The target is the Nif11 domain-containing protein from Planktothricoides, possibly a single domain of it.

Target sequence: MVSTNNWGITNETKEMFKHRVNPIVEHFLSTDTLFENLNRDEMIEVMVDAFSKNFSAEQLENMSDETLTAKIRSVLGLEALSHLFDDWTPEQIAEYEAAVKDVRRTW

Starting minibinder, the initial reference: MLTEEERRLARRRRVAGKLKRIIEEAGDLRDYPGLRILLVTLDDPEALLKMPDPVWDRIEKIVDQVEGRA

Modelled complex:
């Protein structure tokens, strides 16, 4: 029934991984307002994409819950951090980046 | 004794060091183009000080959560 390609190639393998990941993501999103702008279903797809590109199905199956949780926490952290500046105006971004460029000059 | 600005910078450099490690580990899993502003900030003391306090407080809390220091 299950295809033997990459772990990310069958719906059943993806759904099994999603079932393992879902409670972990839900825990972090429900207990911490730091992640309030992150969508649960979107983050689960982010995890599927990230882990399928970096780990074989065997590596994921052998990964402890502790290690998986820590990696998911790091990815959620970077997703949250990547949105920190979404409410900055182009003027705020330009002013900040200009300050960085001024430091690089030899003045 | 350190000035307030110097204390602020020291705290931000400590958090920046932690964030660099997180980016190296998790950044290999995905590309994060939205992190560009942070990446230019982390090695630049003036950029670190210029980052608004509300934004930096959130950065610090996320970094602490990632390291398990809730």

The structures here are computed, so read every effect on binding as a prediction rather than a measurement.

## L38E + T41V

Compared with the reference, the L38E + T41V variant is predicted to bind less well. Binder L38 packs against target L81 and F85, whereas glutamate leaves them and only grazes target R104. Binder T41 hydrogen-bonds to target Y96; valine lacks the hydroxyl and rests on target V100 instead. Either placing a charge by a hydrophobic patch or losing the hydrogen bond could explain the result.

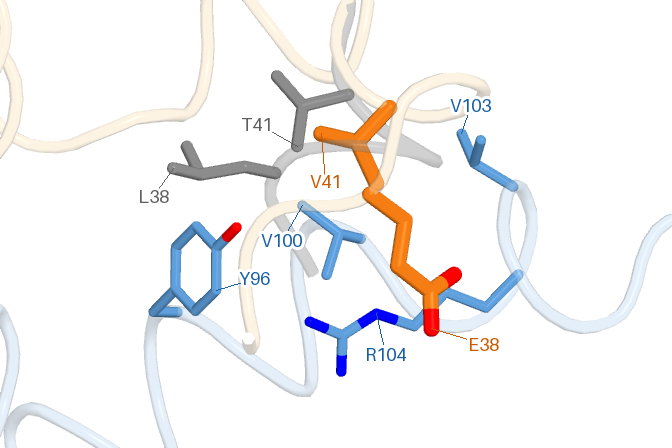
L38E + T41V near target Y96, V100, V103 and R104, with the old binder overlaid on the new pose, old side chains gray, new ones orange and target residues blue. These views use one predicted model apiece and draw its polar contacts as dashes; the text goes by what most predictions agree on, which may be fewer bonds.

## L35K + E46D

L35K + E46D probably leaves the binder holding the target less tightly. Binder L35 sits against target L81 and S82, but lysine finds no stable partner. At binder position 46, the shorter aspartate nearly loses the glutamate's contact with target V103. Both substitutions give up packing without adding a polar interaction, and either may be costly.

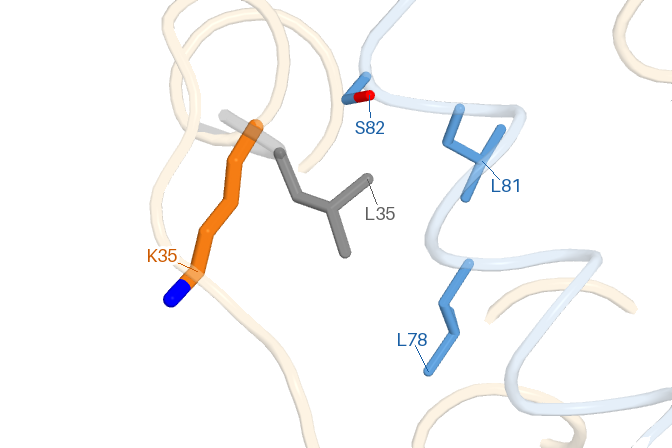
L35K with target L78, L81 and S82.

## R36P + A47I

By the model's reckoning, the R36P + A47I variant is a far weaker binder than the reference. In the reference, binder R36 forms a salt bridge with target E97, while binder A47 touches target V100 and makes a backbone hydrogen bond to target Y96. The variant has no reliable bound arrangement, so its contacts cannot be interpreted. Proline may disturb the binder's second helix, and isoleucine may be too bulky for the alanine's place.

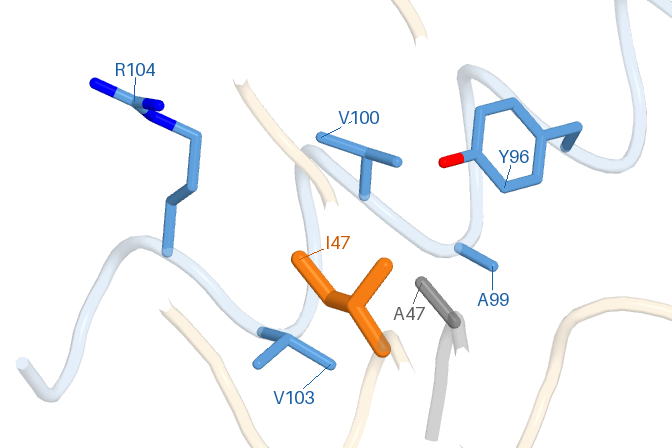
A47I with target Y96, A99, V100, V103 and R104.

## Q65P

The binder bearing Q65P is expected to engage the target less tightly than the reference does. Binder Q65, in the fourth helix, lies against target F35. Proline merely brushes target D32 and R73, and neighboring binder V66 loses its backbone hydrogen bond to R73. Proline lacks the amide hydrogen that a helix relies on, so it probably distorts this end of the binder.

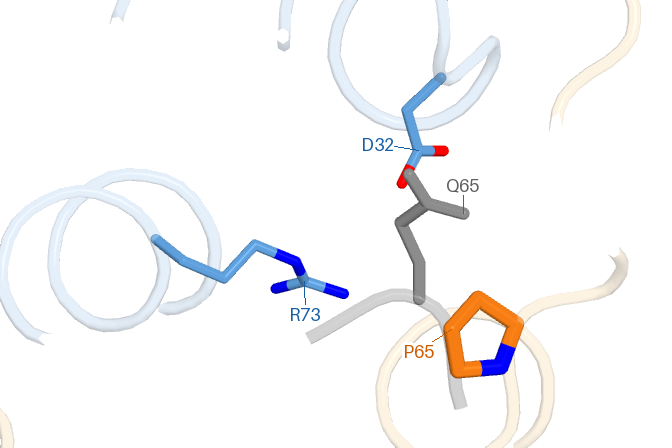
Q65P near target D32 and R73, with the old binder overlaid on the new pose.

## K61M

For the K61M variant, predicted affinity is about level with the reference. Lysine and methionine at this fourth-helix position both lean on target L34. The hydrocarbon part of lysine apparently does the same job as methionine, with the charge mattering little. The binder keeps K61.

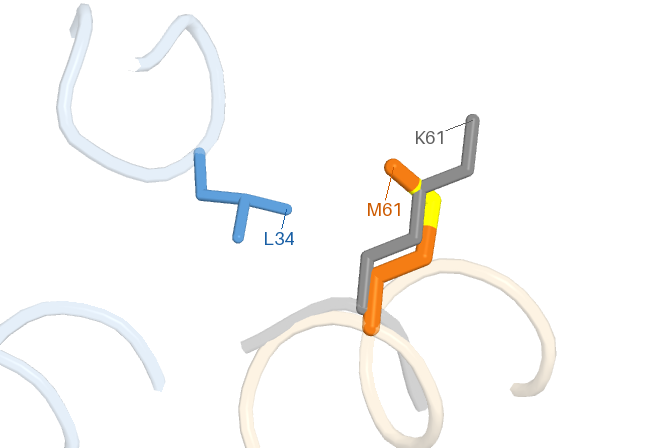
K61M with target L34.

## D44F

Set against the reference, the D44F variant is judged about equivalent in predicted binding. Binder D44, in the loop before the third helix, touches target V103, while phenylalanine lies against target R104. The ring seems to trade one contact for another with no net benefit, and the reference is unchanged.

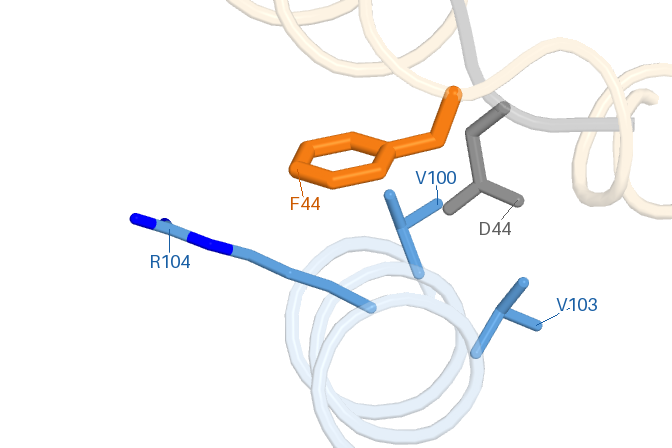
D44F with target V100, V103 and R104.

## A26M + M51S

A26M + M51S is likely to loosen the binder's predicted hold on the target. Methionine at binder position 26 keeps alanine's contacts with target S74 and L78 and reaches target K71. Binder M51, however, covers target F85, W88 and Y96, whereas serine scarcely reaches Y96. Binder I37 and L38 also leave F85. Uncovering this aromatic cluster is a plausible cause, though the two substitutions are not separated.

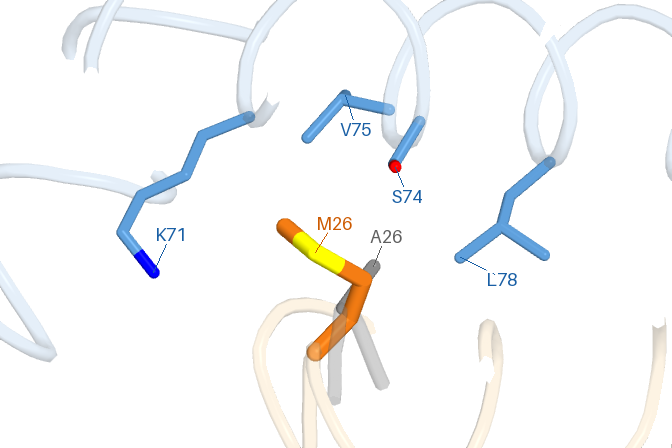
A26M with target K71, S74, V75 and L78.

## A26L + V55S

The model rates the A26L + V55S variant about as good a binder as the reference. Leucine at binder position 26 adds target V75 to the existing contacts with S74 and L78. Binder V55 meets target L84, F85 and W88, but serine retains only L84. Packing gained in the first helix may offset packing lost in the fourth, or both effects may be small. Neither substitution is kept.

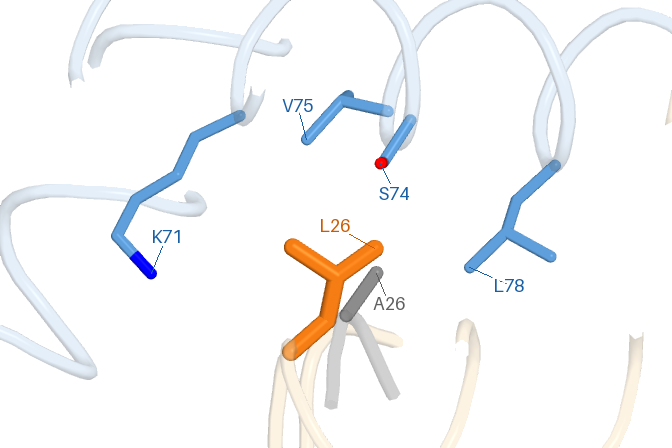
A26L with target K71, S74, V75 and L78.

## E5R + E46A

The binder bearing E5R + E46A is predicted to engage the target more tightly than the reference does. Binder E5 has no lasting target contact, while arginine lies against target W107. Alanine at binder position 46 keeps the contact with target V103 and removes a charge beside it. Nearby, binder L49 reaches W107, binder K50 reaches target V100, and binder D44 forms a salt bridge with target R104, suggesting a closer fit around the third helix. This variant becomes the reference.

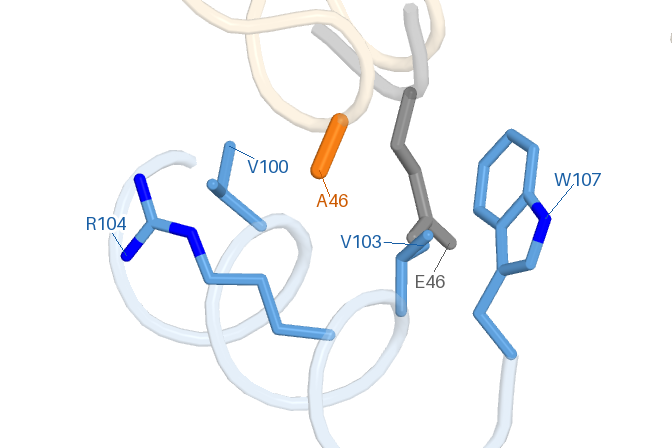
E46A with target V100, V103, R104 and W107.

## K50R + R58A

The K50R + R58A variant shows a predicted loss of affinity. Arginine at binder position 50 touches the same target residues as lysine: Y96, A99, V100 and V103. Replacing binder R58 with alanine almost removes its contact with target L84, and binder V55 also leaves L84. Losing arginine's long hydrocarbon stem is the more visible change, but K50R cannot be cleared.

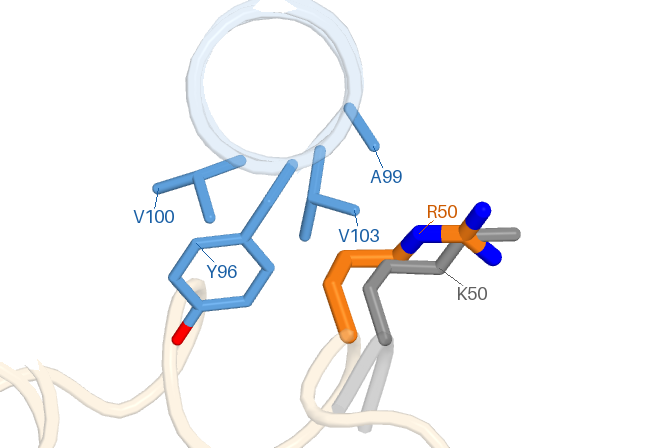
K50R with target Y96, A99, V100 and V103.

## A46D

Tested against the reference, the A46D variant comes out worse in predicted binding. Binder A46 rests on target V103, whereas aspartate makes no persistent target contact. Binder L49 also loses target W107, and binder K50 loses target V100. A carboxylate prefers water to this nonpolar surface, and aspartate also favors a helix less than alanine does.

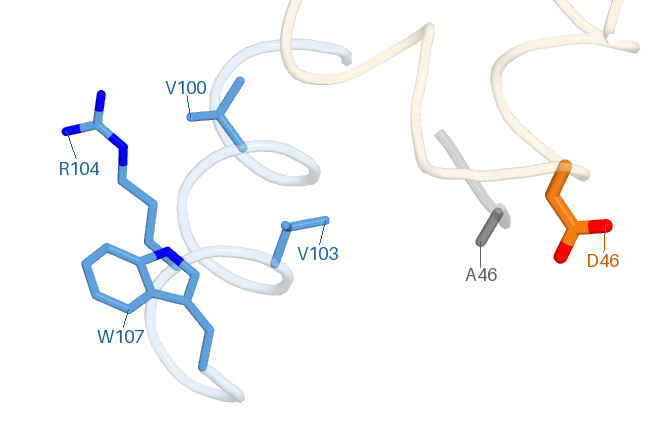
A46D with target V100, V103, R104 and W107.

## A46E

A46E is expected to leave the binder holding the target much less tightly. The restored glutamate still touches target V103, while binder L19, Y32 and L35 lose contacts with target L81, S82 and L78, respectively. Both acidic residues thus fare worse than alanine, although the contacts do not explain glutamate's larger penalty. Since binder R5 is still present, the comparison points to alanine as important to the earlier predicted gain.

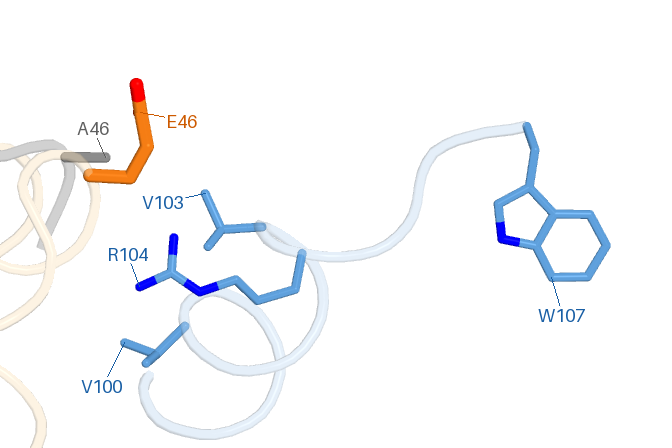
A46E with target V100, V103, R104 and W107.

## V55I + Q65F

According to the model, the V55I + Q65F variant is a stronger binder than the reference. Isoleucine at binder position 55 preserves the contacts with target L84, F85 and W88. Binder Q65 here hydrogen-bonds to target D32 and touches target L34 and F35. Phenylalanine gives up that bond but nestles among target F28, F35, R73 and L76, with a backbone hydrogen bond to R73. The ring plausibly suits this largely hydrophobic pocket, though V55I may contribute. Both substitutions enter the reference.

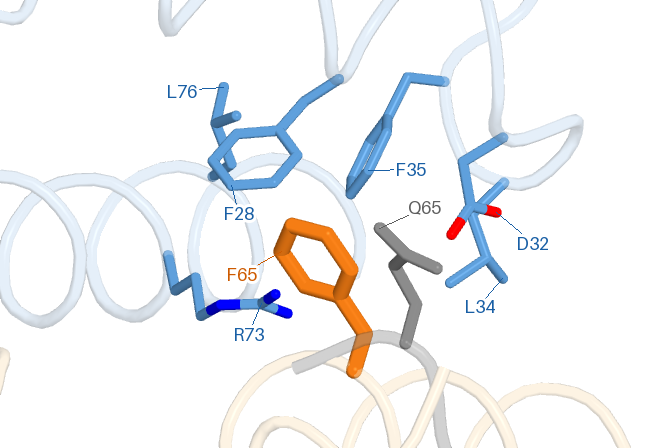
Q65F with target F28, D32, L34, F35, R73 and L76.

## F65V

With F65V, the binder is predicted to engage the target less tightly than the reference does. Valine touches target L34, F35 and R73 and keeps the backbone hydrogen bond to R73, but falls short of target F28 and L76. This single substitution supports a role for binder F65: a small hydrophobic side chain apparently cannot replace the ring.

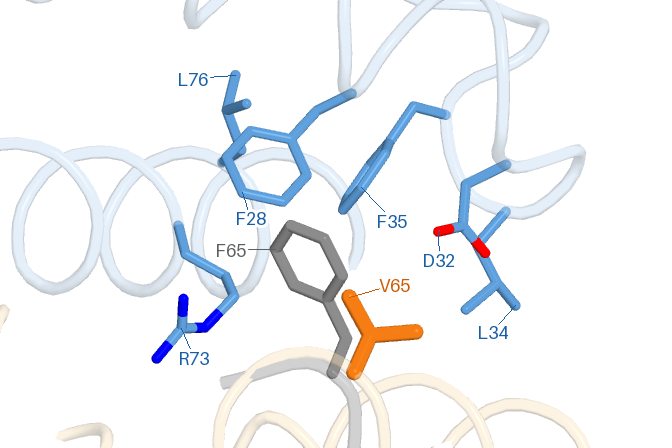
F65V with target F28, D32, L34, F35, R73 and L76.

## I23L + F65H

For the I23L + F65H variant, the prediction is roughly unchanged affinity. Binder position 23 switches its contact from target L81 to L78. Histidine at binder position 65 leaves target F28, R73 and L76, instead hydrogen-bonding to target D32 and lying against L34 and F35. A polar ring may be a workable alternative, or new contacts from binder I22 and E25 to target S74 may compensate. The reference keeps I23 and F65.

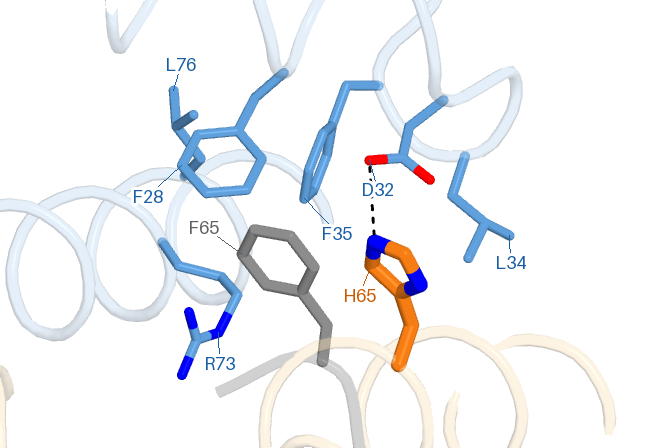
F65H with target F28, D32, L34, F35, R73 and L76.

## D28N + M51F

Weighed against the reference, the D28N + M51F variant is predicted to bind more weakly. Binder position 28 only skims target N54 with either side chain. Binder M51 is by now only lightly in contact with target F85 and Y96; phenylalanine packs against both, but binder I55 loses F85. The rigid ring might displace its neighbor, or the lost charge might matter. The contacts do not settle it.

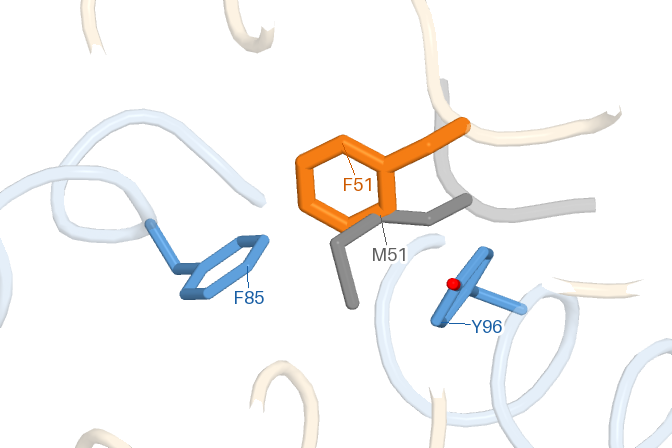
M51F with target F85 and Y96.

## A26I + A47M

In all likelihood, A26I + A47M leaves the modeled binder far less tightly bound. Isoleucine at binder position 26 adds target V75, as leucine did. Methionine at binder position 47 spreads over target Y96, A99, V100 and V103, but alanine's backbone hydrogen bond to Y96 disappears. Binder L29 also loses its backbone bond to target N54. Both variants that enlarge position 47 fare very poorly, suggesting a need for close approach, although each carries another substitution.

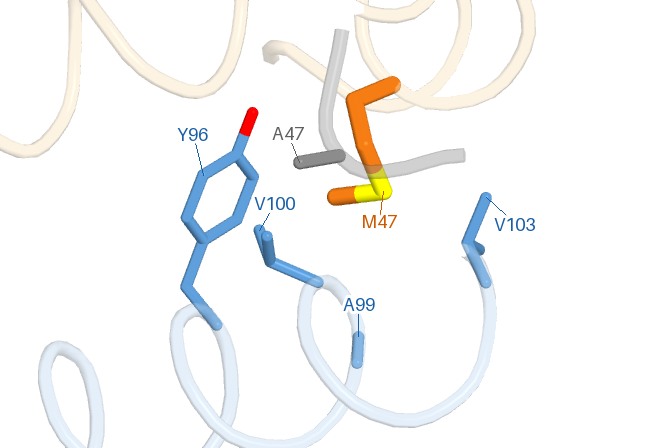
A47M with target Y96, A99, V100 and V103.

## I22F

By the model's estimate, the I22F variant is a stronger binder than the reference. Binder I22, in the first helix, hardly reaches target L78. Phenylalanine lies across target S74, G77, L78 and L81, probably using the room left by glycine's lack of a side chain. Binder A26 loses its contacts with S74 and L78, but the ring appears to more than make up for them. I22F is carried forward.

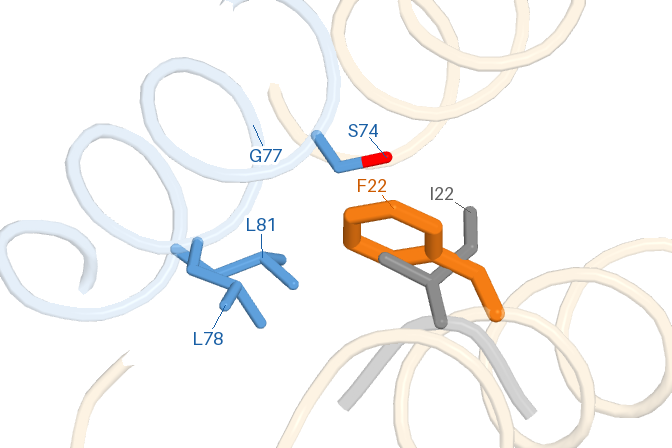
I22F with target S74, G77, L78 and L81.

## The resulting design

The best design carries E5R + I22F + E46A + V55I + Q65F. It is predicted to bind far better than the starting minibinder, and its interface is modeled with confidence.

Final sequence: MLTERERRLARRRRVAGKLKRFIEEAGDLRDYPGLRILLVTLDDPAALLKMPDPIWDRIEKIVDFVEGRA

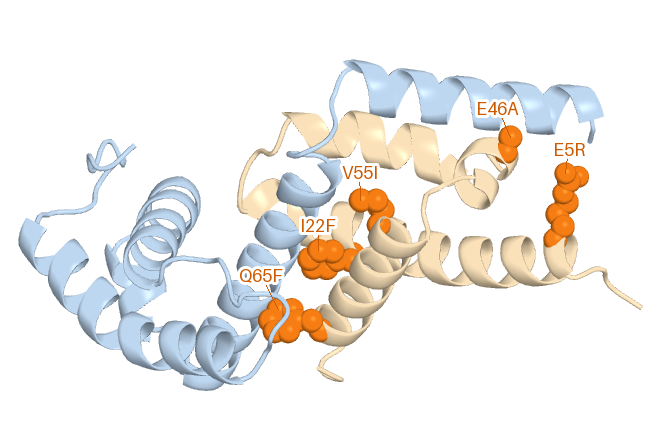
The final complex, with the target pale blue, the binder pale orange and side chains that differ from the start shown as orange spheres.

## What this target wants

The predictions favor broad hydrophobic coverage of the target helix running from R73 to F85. An aromatic ring at binder position 22 suits the surface around target G77, and another at 65 suits the pocket by target F28, F35 and L76, where histidine may also serve. Binder L19, I23, L35, L38, I55, I59 and I62 supply aliphatic packing around target L81 and L84.

Against target Y96, V100 and V103, the predictions favor alanine at binder position 46 and, less certainly, at 47. Binder L9, P45 and L49 cover target W107, while R5 makes no steady contact in the final model. Salt bridges from binder R30 to target D49 and binder D44 to target R104 complete the interface, along with hydrogen bonds from binder L29, Y32, A47, R58 and F65.

The clearest things to avoid in the binder are acidic residues at 46 and proline or valine at 65. Paired substitutions also caution against charges at 35 and 38, proline at 36, bulk at 47, replacing M51 and shortening R58.